Side-chain changes in an antibody Fv designed against a Streptomyces acyl carrier protein

The target was an acyl carrier protein from Streptomyces: MNQLTYTDLKALILACRSDLEELFESGDLSDTTFDEIDFDSLSRTELAEKINDSSGKEIPDDIVFEAATPRVLLEKVNAYLTGT

The starting Fv, with its heavy (HC) and light (LC) chains each numbered sequentially, was: VH: DVQLQESGPSLVKPSQTLSLTCSVTGDSISGGYWSWIRKFPGNRLEYMGYVFGGDDIDYNPSLKSRISITRDTSKNQYYLDLNSVTTEDTATYYCANSFRGYWGQGTLVTVSA VL: DIVLTQSPATLSVTPGNSVSLSCRASQSLSYLFHWYQQKSHESPRLLIKYVFILASGIPSRFSGSGSGTDFTLSINSVETEDFGMYFCQQSGSDSPTFGGGTKLEIK

Modelled complex:
Amino acid sequence: MNQLTYTDLKALILACRSDLEELFESGDLSDTTFDEIDFDSLSRTELAEKINDSSGKEIPDDIVFEAATPRVLLEKVNAYLTGT
Amino acid sequence: DVQLQESGPSLVKPSQTLSLTCSVTGDSISGGYWSWIRKFPGNRLEYMGYVFGGDDIDYNPSLKSRISITRDTSKNQYYLDLNSVTTEDTATYYCANSFRGYWGQGTLVTVSA
Amino acid sequence: DIVLTQSPATLSVTPGNSVSLSCRASQSLSYLFHWYQQKSHESPRLLIKYVFILASGIPSRFSGSGSGTDFTLSINSVETEDFGMYFCQQSGSDSPTFGGGTKLEIK
Repeated sequence: MNQLTYTDLKALILACRSDLEELFESGDLSDTTFDEIDFDSLSRTELAEKINDSSGKEIPDDIVFEAATPRVLLEKVNAYLTGT
Repeated sequence: DVQLQESGPSLVKPSQTLSLTCSVTGDSISGGYWSWIRKFPGNRLEYMGYVFGGDDIDYNPSLKSRISITRDTSKNQYYLDLNSVTTEDTATYYCANSFRGYWGQGTLVTVSA
Repeated sequence: DIVLTQSPATLSVTPGNSVSLSCRASQSLSYLFHWYQQKSHESPRLLIKYVFILASGIPSRFSGSGSGTDFTLSINSVETEDFGMYFCQQSGSDSPTFGGGTKLEIK
């Protein structure tokens, strides 16, 4: 059972939204909400699938969808992976 | 199948602490929005709070001064303590992970002298 | 607090007809919005998650739509087992909130 790092998550986010690369290079987005960077439900669904592929587990979509920021997402996913 | 079951007293006196247990089978409580939700007479639902991890807890601000939600992962159980109850706390209490569609049967708790 | 106002409070329908239930939010919401059904003496049942995604085991006659402050649950060709209470819920603010409910009853 593999824990994700912020670097792992950033790579998965950029795989969904490569247009965000310069924004991630210019600052720390870990506390920026997904709404503020226009991460819609389709992008969230794609991100959830990439997280599943990377972790090797079927993570419940509420853990991904209900997390407002990359930091919260990383923390909740890793808490789930640790408990399973 | 995931099953949630509430247990605890059905009658509590004013000023006492209401304590409930949720027993979960079919899924681990070690990650997720494991919540307490109550339904008042008149069909009003109130989200009380959740425990996600050990110290990853969130409470409805209206209850924050008197609510505690805790867990015991070795028993796969989580708990509600609601202090200083009044008759206005009379409700059906559900344990739930509502975003996944998991709900217990609900337990009616009456607060009465 | 985000207030969800459901209308109408009671909706009477003949089985076979279609209905729409409305939920209005006091401020604009993202897609973190859900619908539940509750029949007498039962626990709530998740119908629609994230505005328009059917929950597991929910018949396709149910659908959700909306954005911003206005959200709709639609039931195409109401069946007798559909009568009961319907609640909307938002989960995008600090504390999730529920609407006051719409009672769907036989006409």

All structures and outcomes described here were predicted by computation, and none was tested experimentally.

For the HC R100W variant, the predicted strength of binding shrank sharply. In CDR-H3, Arg100 had rested against target Pro60 and Asp62 and formed a salt bridge with the aspartate. Tryptophan offered bulk but no charge, and the model could no longer place the binder reliably. Losing the ion pair was a plausible cause, and the starting design remained the current lead.

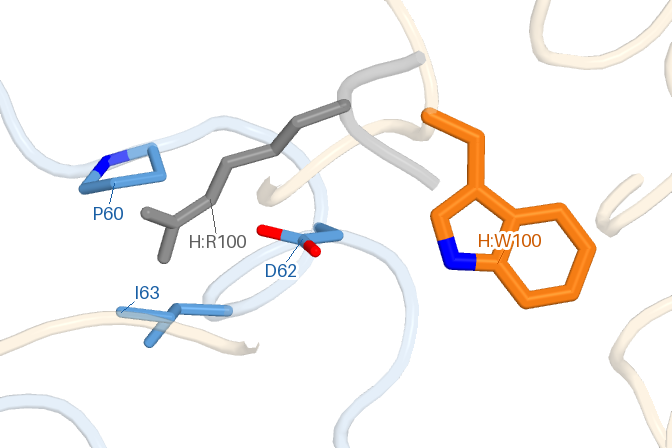
HC R100W beside target Pro60, Asp62 and Ile63, with the old side chain in gray, the new one in orange and target residues in blue. The close-ups each come from a single predicted structure, whose polar contacts are dashed; the text counts only contacts that most of the models share.

Computationally, the binder carrying HC F52Q/LC Y50R bound less well than the current lead. HC Phe52 in CDR-H2 had lain against target Ile63, Lys76 and Ala79, while LC Tyr50 in CDR-L2 had touched target Phe65 and hydrogen-bonded to Glu66. Without these rings the binder settled differently, with the glutamine against target Ala68 and the arginine paired with target Asp38 but close to the like-charged Arg17. Neither change could be blamed alone, and both were dropped.

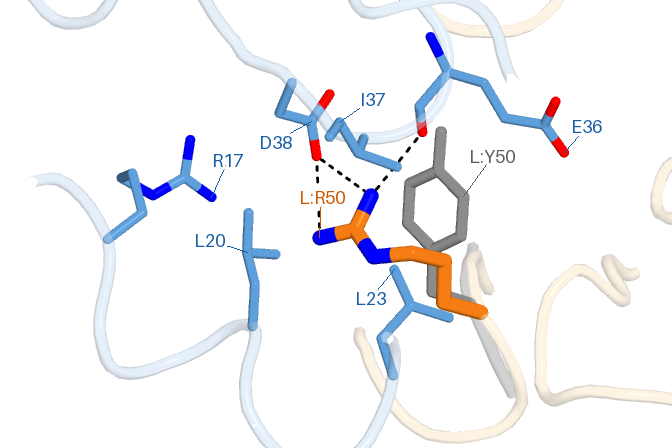
LC Y50R near target Arg17, Leu23, Glu36, Ile37 and Asp38, with the earlier binder overlaid on the variant's pose.

As I read the prediction, HC Y50N/LC H34F was a large loss for binding. HC Tyr50 in CDR-H2 had only grazed target Lys76, whereas LC His34 in CDR-L1 had hydrogen-bonded to target Glu66. Phenylalanine could not supply that bond, but with two changes and no dependable structure, the cause stayed uncertain.

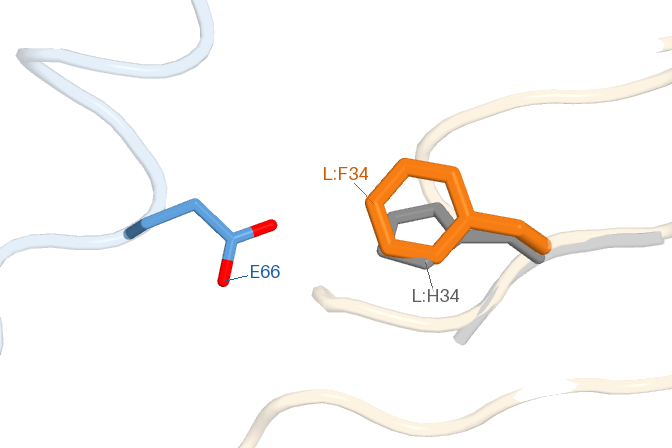
LC H34F beside target Glu66, with the variant overlaid on the earlier design's pose.

After HC G31S/LC Y31H, the predicted affinity for the target was far lower. HC Gly31 in CDR-H1 had scarcely reached target Tyr80. LC Tyr31 in CDR-L1 had covered target Ser41, Arg44 and Phe65 and hydrogen-bonded to the arginine. No clear binding arrangement emerged. The smaller, more polar histidine may have covered that patch poorly, although the serine could also have contributed.

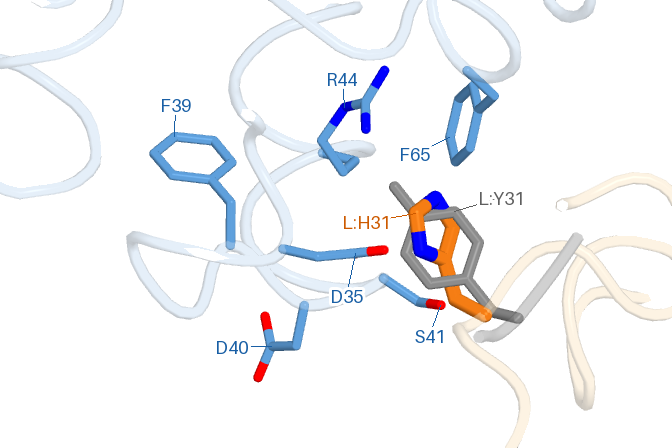
LC Y31H among target Asp40, Ser41, Arg44 and Phe65.

The modelled effect of HC F99I on binding was detrimental. Phe99 in CDR-H3 had spanned target Asp62 and Glu66, but isoleucine reached only Asp62. That aspartate gained hydrogen bonds from HC Asn97 and the HC Tyr33 backbone, while Glu66 lost its bond to LC His34 and its packing against LC Tyr50. The flat ring probably helped organize the binder around this glutamate.

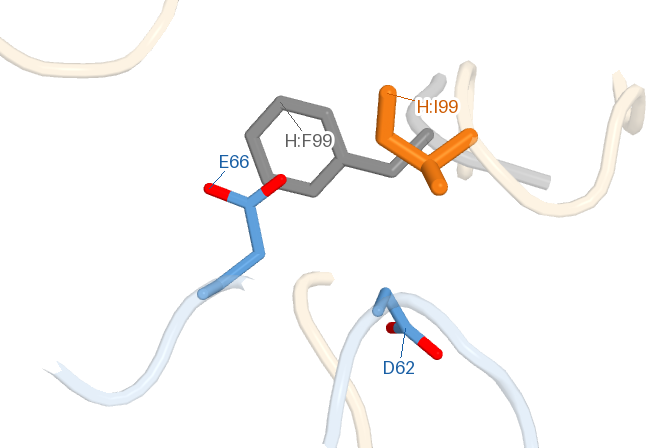
HC F99I beside target Asp62 and Glu66.

Adding LC I53K to the binder was predicted to make binding tighter. Ile53 in CDR-L2 had made no lasting contact, whereas lysine formed a salt bridge with target Asp61, already a partner of LC Lys49 in the framework. The long, positive side chain apparently added an attraction without sacrificing an existing one. This variant became the current lead.

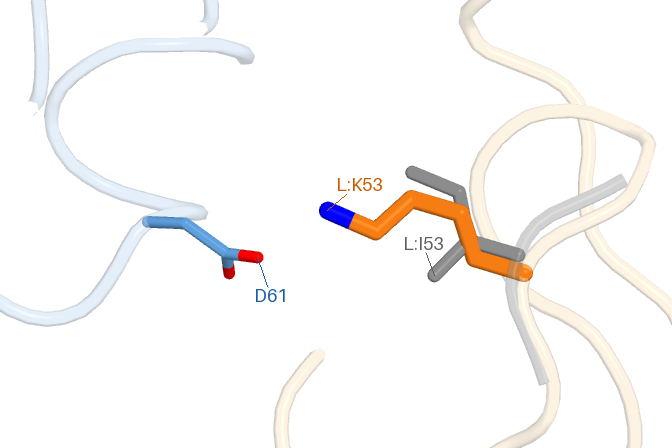
LC I53K beside target Asp61.

For the HC Y50A/LC Y31D variant, the computed strength of binding fell steeply. In the current lead, HC Tyr50 hydrogen-bonded to target Lys76, and LC Tyr31 lay across target Asp40, Ser41, Arg44 and Phe65. The variant bound in another orientation, with the alanine making no stable contact and the aspartate paired with target Lys50. A short, acidic side chain may have suited the patch beside Asp40 poorly, though either lost ring could have mattered.

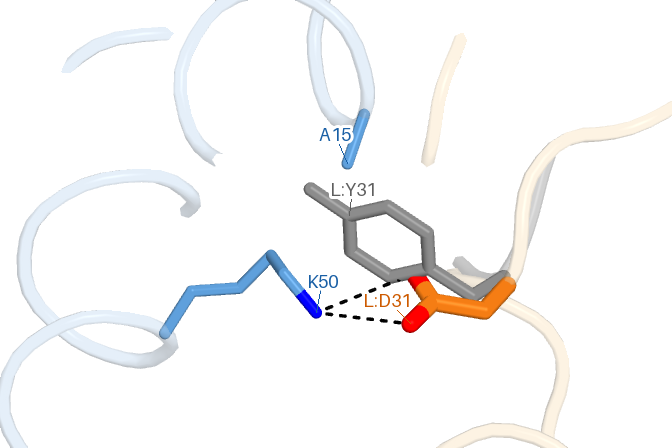
LC Y31D near target Ala15 and Lys50, with the earlier binder overlaid on the variant's pose.

Computationally, the binder carrying LC L32K bound much less favorably than the current lead. Leu32 in CDR-L1 had made a hydrophobic contact with target Phe65. Lysine instead lay along target Glu66 and hydrogen-bonded to its backbone, but sat near the positive charge of target Arg44. LC Tyr31 also gained a bond to the Phe65 backbone. Repulsion and lost packing may have outweighed the new bonds in this setting, and the variant was set aside.

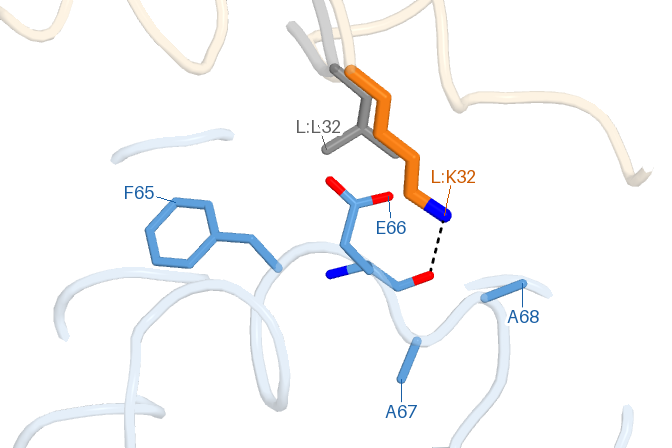
LC L32K beside target Phe65, Glu66, Ala67 and Ala68.

The way I saw it, LC Y31F/L32K was a predicted gain for binding. LC Phe31 kept the ring contacts with target Asp40, Ser41, Arg44 and Phe65 but gave up the hydrogen bond to Arg44. LC Lys32 made the same contacts as in the preceding variant. Farther away, HC Ser30 and HC Arg71 gained hydrogen bonds to the backbone of target Gly83 and Thr84, respectively, while HC Arg100 lost its packing against target Asp62.

Only the hydroxyl at LC position 31 separated this variant from the preceding one, so its removal accounted for the reversal when lysine was next door. Perhaps it let the loop accommodate the lysine more easily. Both changes were carried into the current lead.

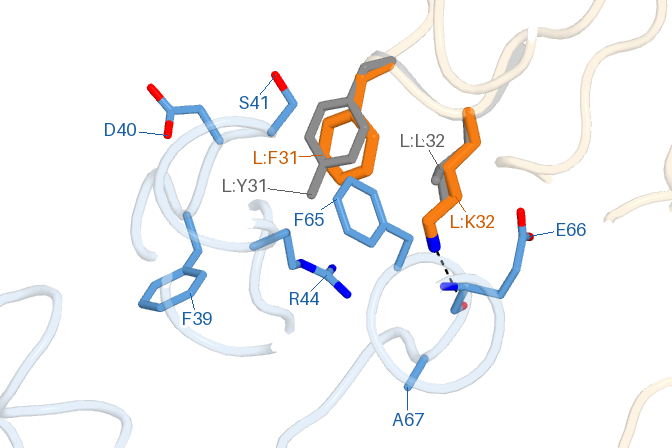
LC Y31F/L32K among target Asp40, Ser41, Arg44, Phe65 and Glu66.

After LC P96W, the expected affinity for the target was higher. Pro96 in CDR-L3 had made no persistent contact, and tryptophan only brushed target Glu66, so the contacts did not explain the gain. The large ring might have filled space or supported neighboring loops. The change joined the current lead.

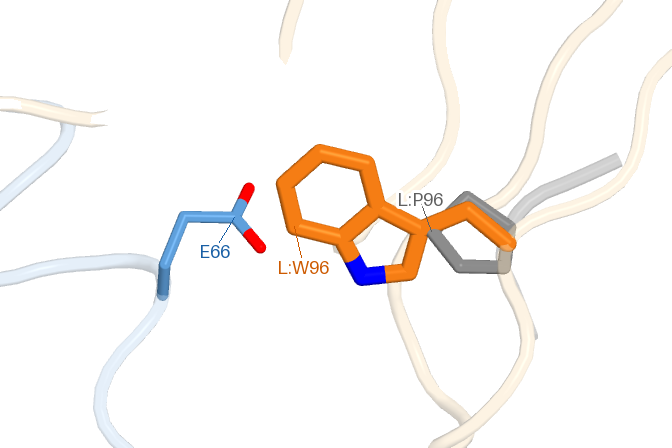
LC P96W beside target Glu66.

The predicted effect of HC G54Y on binding was about neutral. Both glycine and tyrosine at this CDR-H2 position formed a backbone-to-backbone hydrogen bond with target Thr84. Such a bond needs no particular side chain, and the ring found no additional partner. The current lead kept its glycine.

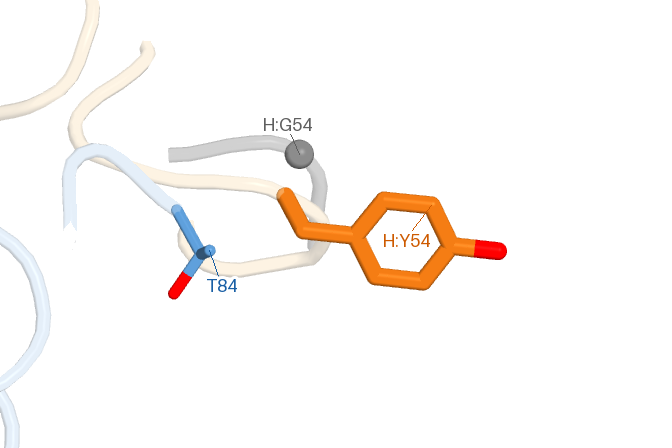
HC G54Y beside target Thr84.

Adding LC K32M to the binder was expected to make binding weaker. Methionine touched target Phe65 and Glu66 and removed the like charge near Arg44, but lost the lysine's hydrogen bond to the Glu66 backbone. With LC Phe31 alongside, that polar interaction seemed worth more than the hydrophobic contact, and lysine stayed.

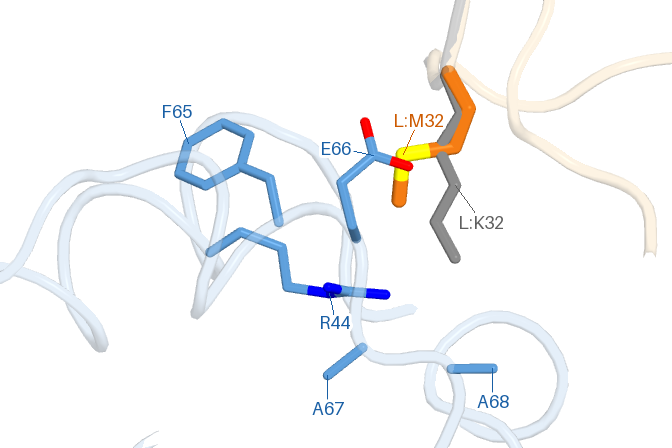
LC K32M among target Arg44, Phe65, Glu66 and Ala67.

For the LC Y50L variant, the modelled strength of binding dropped greatly. Tyr50 had pressed against target Phe65 and Glu66 while hydrogen-bonding to the latter, and with leucine no trustworthy complex emerged. This single change suggested that hydrophobicity alone was insufficient here, though it did not separate the value of the ring from that of the hydroxyl.

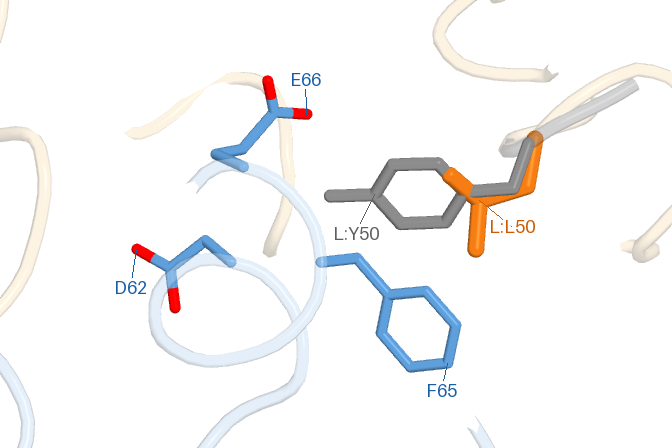
LC Y50L near target Asp62, Phe65 and Glu66.

Computationally, the binder carrying LC S91Y bound far less well than the current lead. Ser91 in CDR-L3 had hydrogen-bonded to target Glu66, and tyrosine did likewise while also packing against it. The heavy chain gained some contacts, but LC Phe31 lost touch with target Asp40 and Ser41, and HC Phe52 with target Ala79. The extra bulk probably disturbed the fit elsewhere.

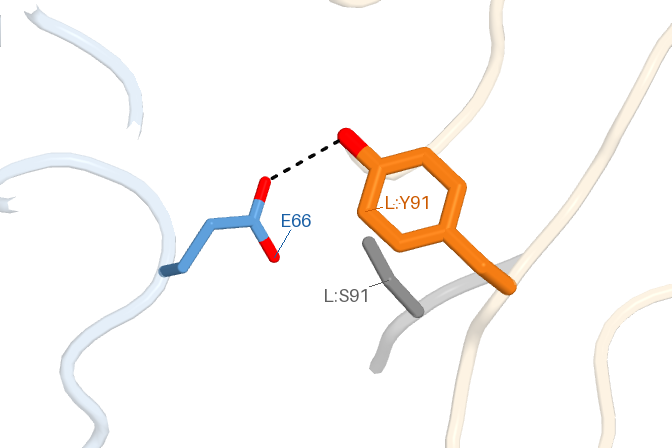
LC S91Y beside target Glu66.

On my reading, HC F52D was a predicted loss for binding. Aspartate formed a salt bridge with target Lys76 but surrendered the ring's packing against Ile63, Lys76 and Ala79. Despite some gains elsewhere, HC Ser30 stopped packing against target Gly83, and HC Arg71 lost its bond to target Thr84. Because Lys76 already had a partner in HC Asp56, another acid was probably a poor exchange for nonpolar coverage.

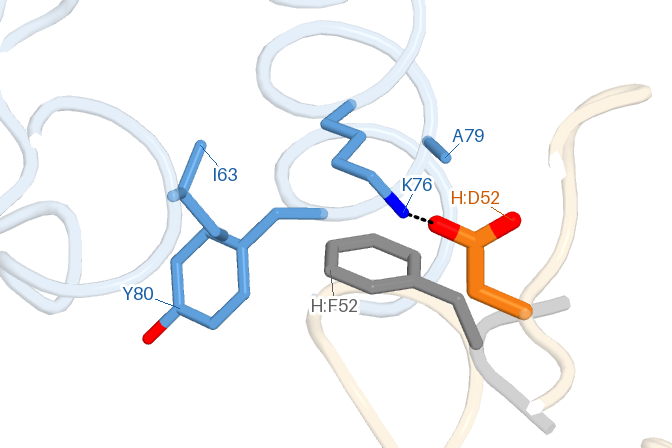
HC F52D among target Ile63, Lys76, Ala79 and Tyr80.

The best design overall carried LC Y31F/L32K/I53K/P96W and was predicted to bind far better than the start: VH: DVQLQESGPSLVKPSQTLSLTCSVTGDSISGGYWSWIRKFPGNRLEYMGYVFGGDDIDYNPSLKSRISITRDTSKNQYYLDLNSVTTEDTATYYCANSFRGYWGQGTLVTVSA VL: DIVLTQSPATLSVTPGNSVSLSCRASQSLSFKFHWYQQKSHESPRLLIKYVFKLASGIPSRFSGSGSGTDFTLSINSVETEDFGMYFCQQSGSDSWTFGGGTKLEIK

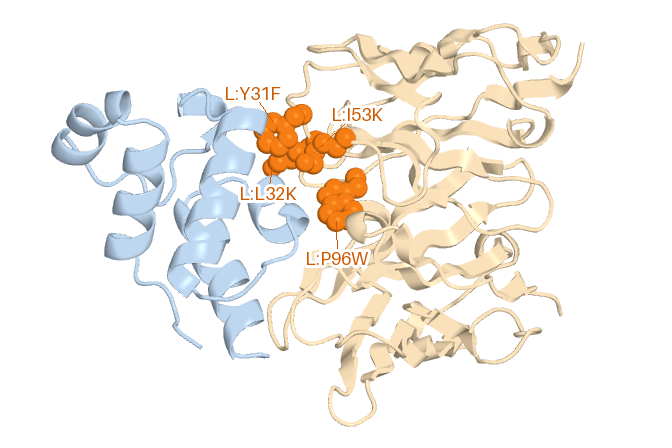
The final complex, with the target in pale blue, the binder in pale orange and the LC Y31F/L32K/I53K/P96W side chains as orange spheres.

Against this target, the predictions favored complementary charges: LC Lys49 and Lys53 facing target Asp61, HC Arg100 facing target Asp62, and HC Asp56 facing target Lys76. Aromatic rings supplied much of the packing, with HC Tyr33, HC Phe99 and LC Tyr50 around target Glu66, HC Phe52 over target Ile63 and Ala79, and LC Phe31 against target Arg44 and Phe65. Near Glu66, they favored a small hydrogen-bonding residue at LC 91, tryptophan at LC 96, and lysine at LC 32 when paired with LC Phe31. They disfavored that lysine beside LC Tyr31, added bulk at LC 91, and replacing the contacting rings with aliphatic or polar side chains, even when a new salt bridge appeared.